# Mutating a nanobody against a Spirochaetaceae thioredoxin

The target was thioredoxin from a Spirochaetaceae bacterium: MTSVQSVQDMENVVLSNTWVCIFFTRSNCAASAADLPRVRRMLNKFSDMVGCIFNIDDEPAAAGRYLVFDTPAVIVYFNGKPVIRQTGGVTPNEIYNALQQMHQQQDLS

The starting nanobody, numbered sequentially rather than by an antibody scheme: QVQLVESGGALVQPGGSLRLSCAASGFTVSNYDMRWYRQAPGKEREWVAGMDGDSGRTSYEDSVKGRFTISRDDARNTVYLQMNSLKPEDTAVYYCNVYIRRFYWGQGTQVTVSS

Predicted starting complex, target first:
């Protein structure tokens, strides 16, 4: 996973890559610190998934831009469009199952 | 210029051991998530092991946990995969991988486990 510090840089990553997962965090957020390793491990299972870490304290306006007011949160993009969104908590197993199903449909297409 | 070069693949008997190397250039391995993948003939590429760039935390796919160990040597800028108790199902081409604004892959190294 890679850290991104601005909305502009994050939008560039989302538009430049087929699969992007953004993990939203804040400084001193214990829940985000606990969940980040679980999400990182899950994303490793997808060789085509760009994983990004966005600390919304680096650009507070991002909370309004992404409608992320509680951390941790996850948004997954496919071809620049959001396809998974979890805010106010993340469930890595549910995200994994959804991504696995979407990748299987992509392979059959 | 980012480059990854895998080595150490060989033919070994079941129960044997191998150490794979991923020599990196153009970046510092301790600053990025480093990952091992493998691909067996006719199968999709699968994740094997990872080492987090920020914490050095390691993680493993369930079927290799306890048998494989990812490590790194920062002085040599090299990532390793120690593979113990090898099984025929571990037969694959092994790749190391990093993301730095795009994905970089090595050319792979062939591991064959057969009696």
């Amino acid at each position: 996973m890679t850290s991104v510090q601005s909305v502009q840089d994050m939008e560039n990553v989302v538009l430049s890559n087929t699969w992007v997962c953004i993990f939203f965090t804040r400084s001193n957020c214990a829940a985000s610190a606990a969940d980040l390793p679980r999400v990182r491990r899950m994303l490793n299972k997808f060789s085509d998934m760009v994983g990004c870490i966005f600390n919304i304290d680096d650009e507070p306006a991002a909370a309004g831009r992404y409608l992320v007011f509680d951390t941790p949160a996850v948004i997954v993009y496919f071809n620049g469009k959001p396809v998974i969104r979890q805010t106010g908590g993340v469930t890595p197993n549910e995200i994994y199952n959804a991504l696995q199903q979407m990748h299987q449909q992509q392979d059959l297409s | 210029q980012v480059q990854l070069v895998e080595s150490g693949g060989a033919l070994v008997q079941p129960g044997g051991s191998l150490r794979l190397s991923c020599a990196a250039s153009g970046f510092t391995v301790s600053n990025y998530d480093m990952r091992w993948y493998r691909q067996a003939p006719g199968k999709e590429r699968e994740w094997v092991a990872g080492m987090d760039g920020d914490s050095g935390r390691t993680s493993y796919e369930d079927s290799v946990k306890g048998r494989f160990t990812i490590s790194r040597d920062d002085a040599r800028n090299t990532v390793y995969l120690q593979m113990n108790s090898l099984k025929p199902e571990d037969t694959a081409v092994y790749y190391c991988n990093v993301y730095i604004r795009r994905f970089y892959w090595g050319q792979g190294t062939q591991v064959t486990v057969s009696s």

All structures and binding outcomes here were predicted computationally, and none was measured in an experiment.

## D54S

Binder D54, in CDR2, formed a salt bridge with target R40. The mutant bearing D54S was predicted to engage the target less tightly than the starting design, which remained the baseline. It gave no reliable pose, so its contacts could not be read. Serine cannot balance an arginine's charge, and losing that pairing was the likely cost.

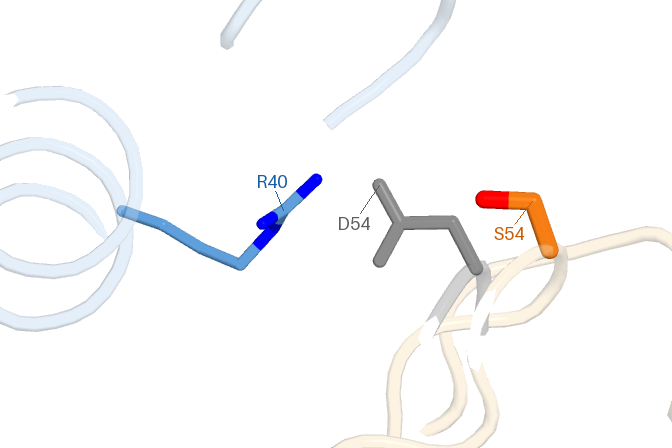
D54S near target R40, with the old side chain in gray, the new one in orange and target residues in blue. Here and below, any dashes link polar atoms that lie close in one sampled model; the text goes by what most predictions agree on, which may be fewer bonds.

## D33E

In CDR1, binder D33 hydrogen-bonded to the backbone of target M1 and formed a salt bridge with target R40. The D33E mutant was predicted to bind far more weakly than the baseline and was set aside. Its placement on the target was uncertain. Glutamate keeps the charge but adds a methylene, which suggested that reach mattered at this position.

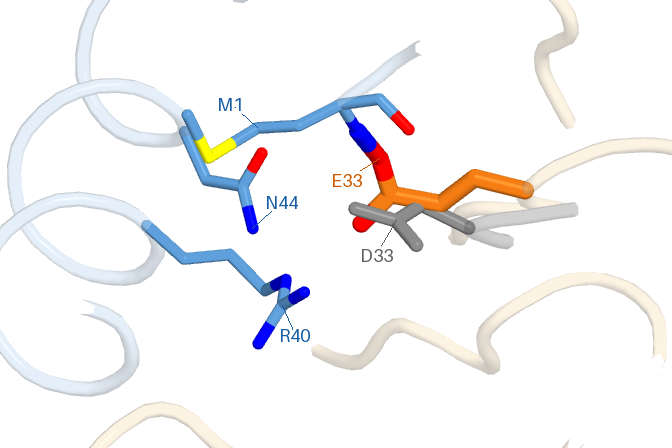
D33E with target M1, R40 and N44.

## D52E and Y99Q

Binder D52, in CDR2, lay against target R40 in a salt bridge, while Y99, in CDR3, rested on target V50. With D52E and Y99Q, predicted binding improved greatly, and this mutant became the baseline.

E52 kept the packing and salt bridge with R40. Q99 contacted target M1, V50 and G51 and hydrogen-bonded to the G51 backbone. Nearby, binder R101 gained a salt bridge with target D9, packing against V13 and a backbone hydrogen bond to N17, although binder W47 lost contact with target R41. The glutamine amide suited the available backbone of a target strand and may have helped seat CDR3, but the gain could not be apportioned between the mutations.

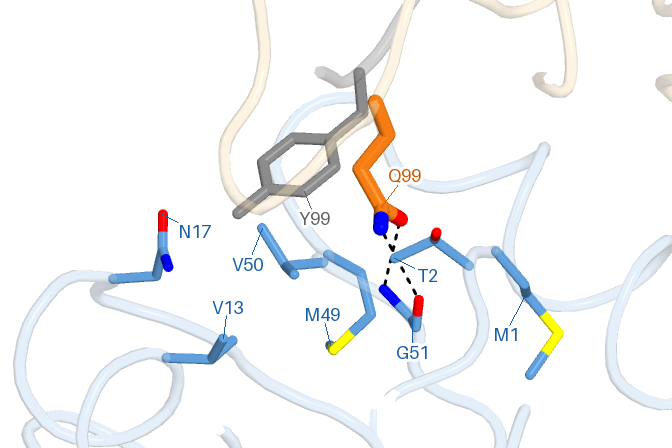
Y99Q with target M1, T2, V13, N17, M49, V50 and G51.

## F103L

In the new baseline, binder F103 of CDR3 lay across target S47, D48, M49 and V50. The mutant bearing F103L was predicted to engage the target far more tightly, and it became the baseline in turn.

L103 touched only D48 and V50, while the binder's framework residue W47 regained its contact with target R41. Leucine is still hydrophobic but is smaller than phenylalanine, so it may have let the rest of the binder settle better. A broader footprint for one side chain need not mean a better fit.

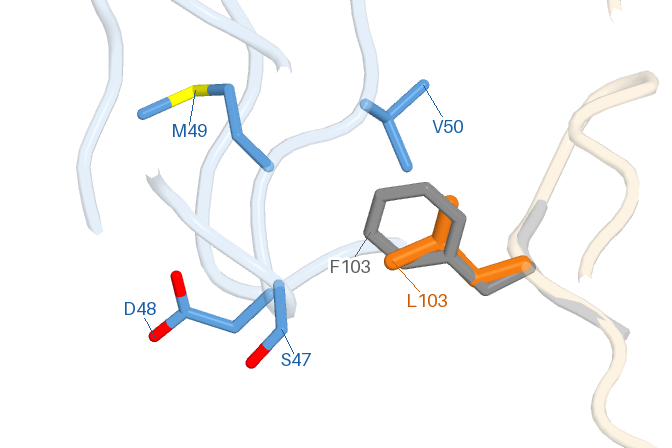
F103L with target S47, D48, M49 and V50.

## D33A and R102V

Binder D33 still linked the target's M1 backbone and R40, whereas R102, in CDR3, only grazed target N17 and V50. The D33A/R102V mutant was predicted to bind far less tightly than the baseline and was dropped. No dependable pose emerged. Alanine offers neither a charge nor a side-chain hydrogen bond, making D33A the likelier cause, though R102V was not tested alone.

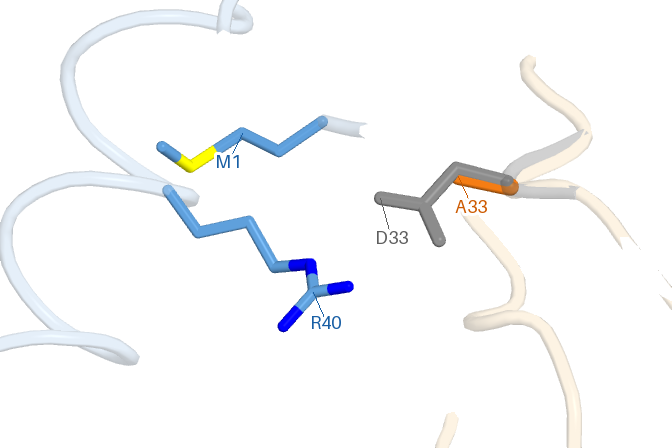
D33A laid onto the baseline pose, with target M1 and R40.

## R101L

Binder R101, in CDR3, packed against target V4 and V13, paired with D9 and made a backbone hydrogen bond to N17. With R101L, predicted binding held steady, and the baseline kept its arginine.

L101 preserved the V13 contact and the backbone bond but gave up V4 and the salt bridge. The charge pair therefore seemed dispensable, perhaps because nonpolar packing and the main chain did most of the work here.

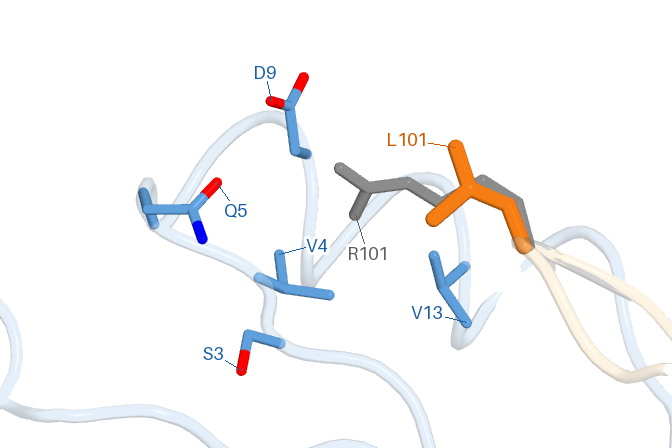
R101L with target S3, V4, Q5, D9 and V13.

## R35K and S59T

Binder R35, in CDR1, hydrogen-bonded to target N44, which S59 of CDR2 just brushed. The mutant bearing R35K and S59T was predicted to engage the target as tightly as the baseline and was not carried forward.

K35 kept the hydrogen bond and also packed against N44, while T59 made only glancing contact with target R41 and N44. Binder D62 gained a salt bridge with R41, and Q99 gained hydrogen bonds to target T2, without any net benefit. Lysine, another long hydrogen-bond donor, appeared to be a fair substitute for arginine.

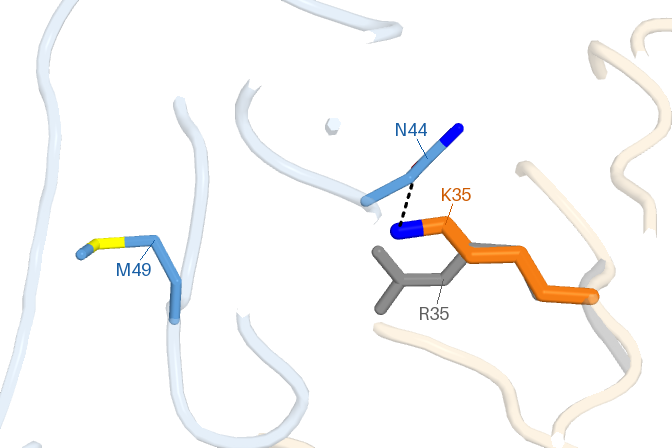
R35K with target N44 and M49.

## D33L and R35S

These mutations both fell in CDR1, where binder D33 held target M1 and R40, and R35 reached target N44. The D33L/R35S mutant was predicted to bind much more weakly, leaving the baseline unchanged. The complex could not be modelled with confidence. Leucine cannot make aspartate's polar interactions, and serine is probably too short to stand in for arginine, so either or both could have been responsible.

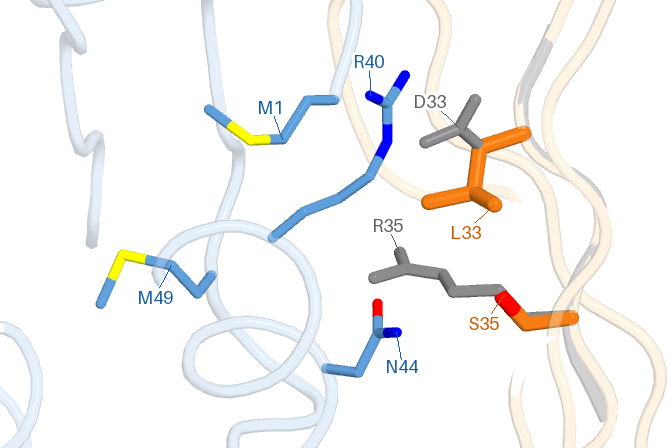
D33L and R35S laid onto the baseline pose, with target M1, R40, N44 and M49.

## R35T and I100R

Binder R35 supplied a hydrogen bond to target N44, and I100, in CDR3, lay only lightly against target T2. With R35T and I100R, predicted binding weakened sharply, and neither was kept. There was no trustworthy pose to inspect. A short, branched threonine might have failed to reach N44, but this mutant alone could not exclude a penalty from the new charge in CDR3.

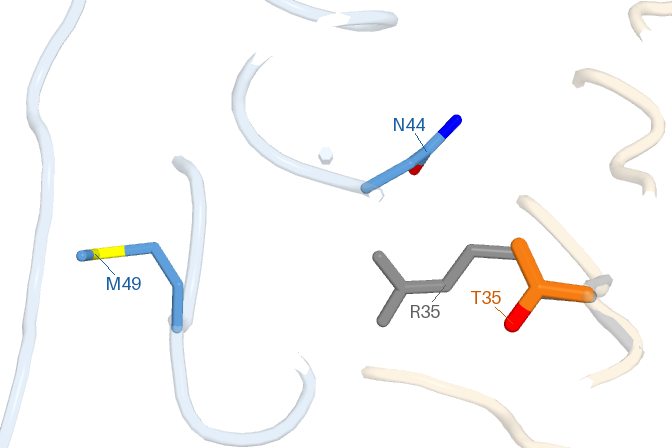
R35T laid onto the baseline pose, with target N44 and M49.

## R35K and I100R

The same binder residues were changed again: R35, bonded to target N44, and I100, at the fringe of target T2. The mutant bearing R35K and I100R was predicted to engage the target about as tightly as the baseline, which stayed in place.

K35 hydrogen-bonded to N44 and packed against it, and R100 was as peripheral as the isoleucine had been. This mutant differed from the previous one only at position 35, which pinned that loss on threonine. The position seemed to need a long, positively charged donor.

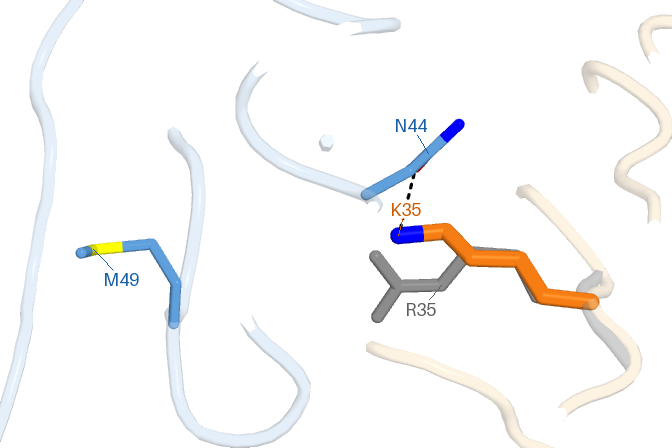
R35K with target N44 and M49.

## S59P

Binder S59, in CDR2, had only a marginal contact with target N44. The S59P mutant was predicted to bind about as tightly as the baseline and was not adopted.

P59 packed against target R41, and binder R57 settled against target P37. Proline removes the hydroxyl and restricts the backbone, so its acceptance suggested that the serine did little for binding. The added packing brought no clear advantage.

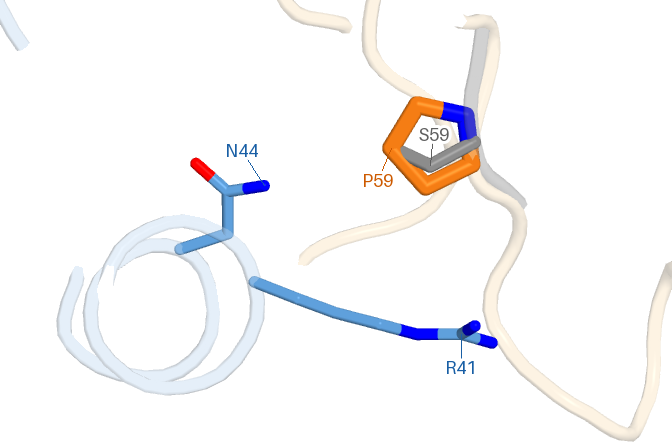
S59P with target R41 and N44.

## D33Y

This mutation replaced binder D33, the partner of target R40 and the M1 backbone, with an aromatic residue. With D33Y, predicted binding fell steeply, and the baseline was retained.

Y33 packed against target R40 and N44 and hydrogen-bonded to N44, while binder Q99 and I100 gained hydrogen bonds to target T2. However, the salt bridge and the bond to M1 were gone. The new contacts apparently could not replace a compact carboxylate at this site.

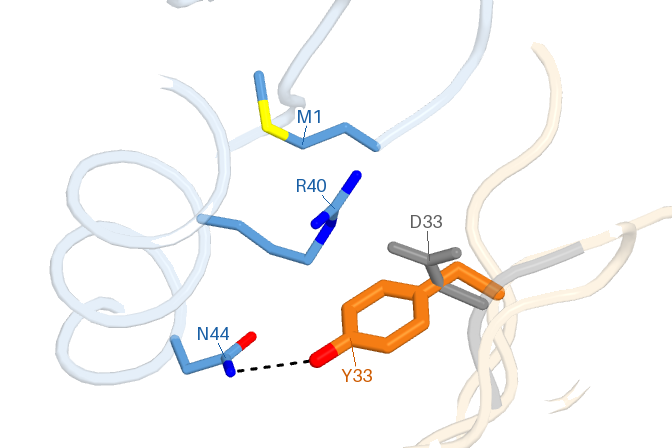
D33Y with target M1, R40 and N44.

## D33E and R102Y

Binder D33 bridged target M1 and R40, and R102 skimmed target N17 and V50. The mutant bearing D33E and R102Y was predicted to engage the target less tightly than the baseline and was set aside.

E33 reproduced aspartate's hydrogen bond and salt bridge, and Y102 packed against target S16. Elsewhere, binder W47 lost target R41, and R101 lost D9 and V13. Glutamate could thus reach the same partners, perhaps by displacing the binder a little. That would fit the earlier D33E result, although R102Y could also have disturbed its neighbour R101.

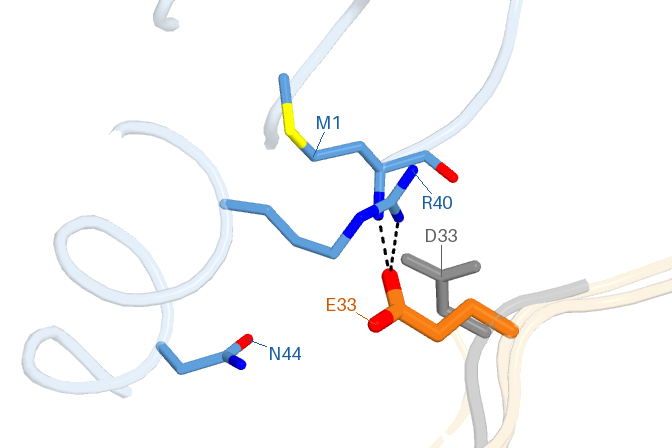
D33E with target M1, R40 and N44.

## R57D and L103F

Binder R57, in CDR2, made slight contact with target P37, and L103 sat against target D48 and V50. The R57D/L103F mutant was predicted to bind far less tightly, so the baseline stood.

D57 had no persistent contact with the target. F103 again spread from target S47 to V50, and binder W47 again lost target R41. This mirrored the F103L result and pointed to phenylalanine as a likely cause, though the charge reversal at position 57 may have contributed.

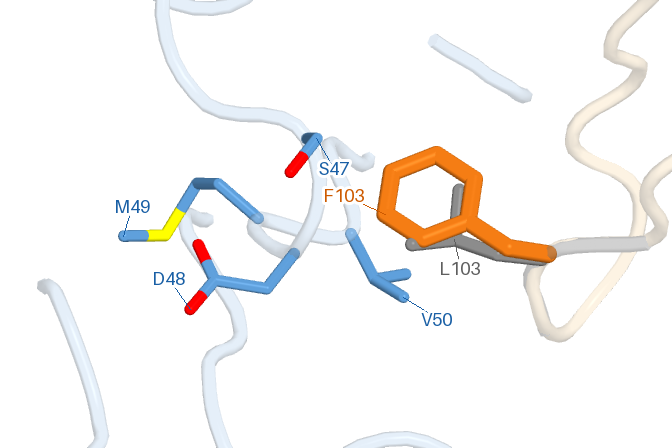
L103F with target S47, D48, M49 and V50.

## E52L

Binder E52 lay along target R40 and formed a salt bridge with it. With E52L, predicted binding weakened greatly, and the glutamate was kept.

The binder shifted, and L52 packed against target R41 instead. Binder D33 lost its bond to the target's M1 backbone, while framework residues R45 and W47 lost target S47 and R41, respectively. Losses so widespread suggested that the pairing with R40 helped orient the whole nanobody, which a nonpolar side chain could not do.

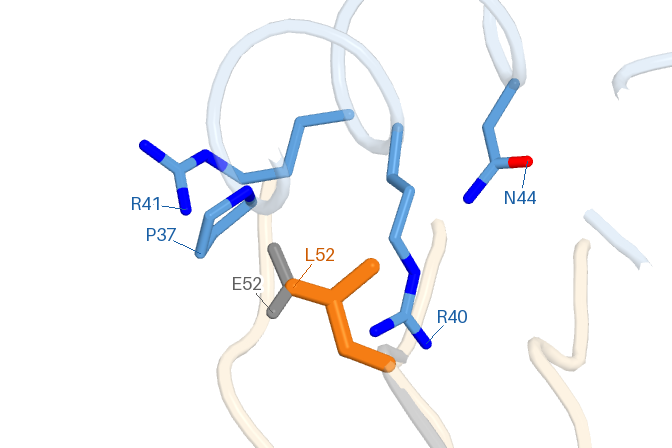
E52L, with the baseline binder laid onto the mutant's pose, beside target P37, R40, R41 and N44.

## R35P and S59W

Binder R35 hydrogen-bonded to target N44, and S59 lay at the edge of that same residue. The mutant bearing R35P and S59W was predicted to engage the target far less tightly than the baseline and was dropped. Its pose remained unresolved. Proline removes the donor at position 35 and may distort the backbone, while tryptophan may crowd a site where only small residues had been tried. Their effects could not be separated.

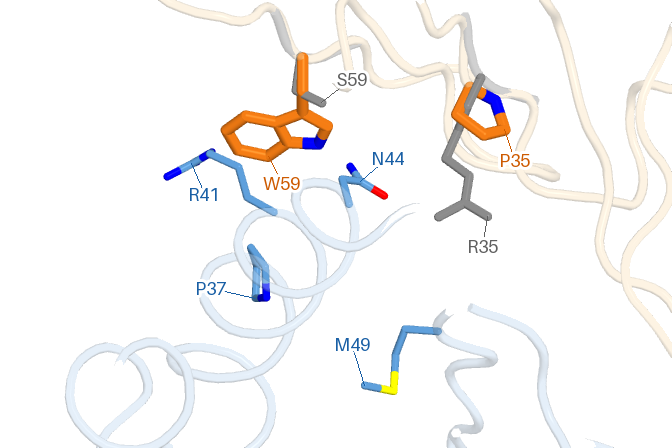
S59W and R35P laid onto the baseline pose, with target P37, R41, N44 and M49.

## Q99K

Binder Q99 fitted against target M1, V50 and G51 and hydrogen-bonded to the G51 backbone. The Q99K mutant was predicted to bind much more weakly than the baseline and was not kept. It yielded no convincing pose. Lysine is longer, cannot accept a hydrogen bond through its side chain, and would bring a charge into partly nonpolar surroundings, any of which might explain the loss.

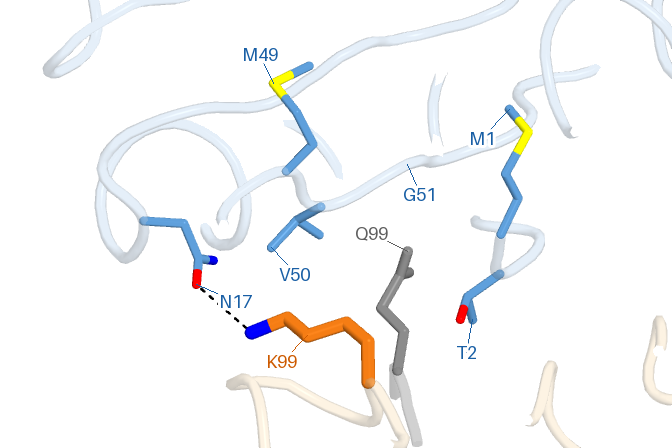
Q99K with target M1, T2, N17, M49, V50 and G51.

## The final design

The best design carried D52E, Y99Q and F103L. Its interface was modelled with confidence, and it was predicted to bind far more tightly than the starting nanobody.

Its sequence was: QVQLVESGGALVQPGGSLRLSCAASGFTVSNYDMRWYRQAPGKEREWVAGMEGDSGRTSYEDSVKGRFTISRDDARNTVYLQMNSLKPEDTAVYYCNVQIRRLYWGQGTQVTVSS

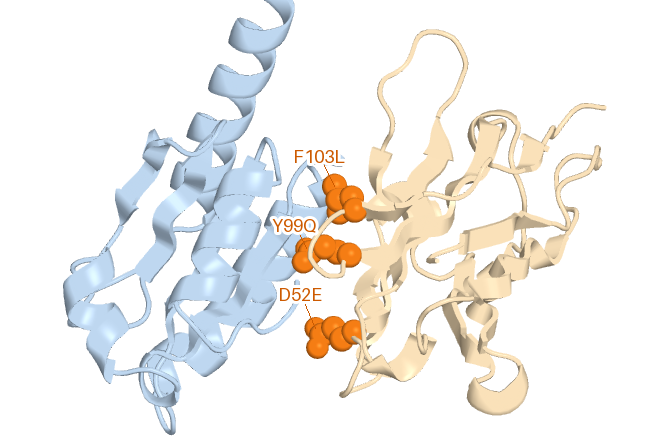
The whole final complex, with the target in pale blue, the binder in pale orange and side chains that differ from the start as orange spheres.

## What this target wants from a binder

The predictions favored acidic side chains around target R40. Binder position 33 did best as aspartate, which also bonded to the target's M1 backbone, and position 52 favored glutamate over leucine. Removing the acid at position 54 also cost the starting design. Opposite target N44, binder position 35 favored a long, positive donor, either arginine or lysine.

In CDR3, the predictions favored glutamine at position 99, against target M1, V50 and the G51 backbone, and leucine at position 103, against target D48 and V50. Position 101 accepted arginine or leucine, both of which kept the packing on target V13 and the backbone bond to N17. The binder's framework residues Y37, R45, W47 and W105 completed the interface around target R41, N44 and S47, but were never varied. Binder position 59 tolerated threonine or proline, and position 100 tolerated arginine, without predicted gain.

The predictions argued against replacing D33, even with glutamate, and against a short side chain at binder position 35, leucine at 52, lysine at 99 or phenylalanine at 103.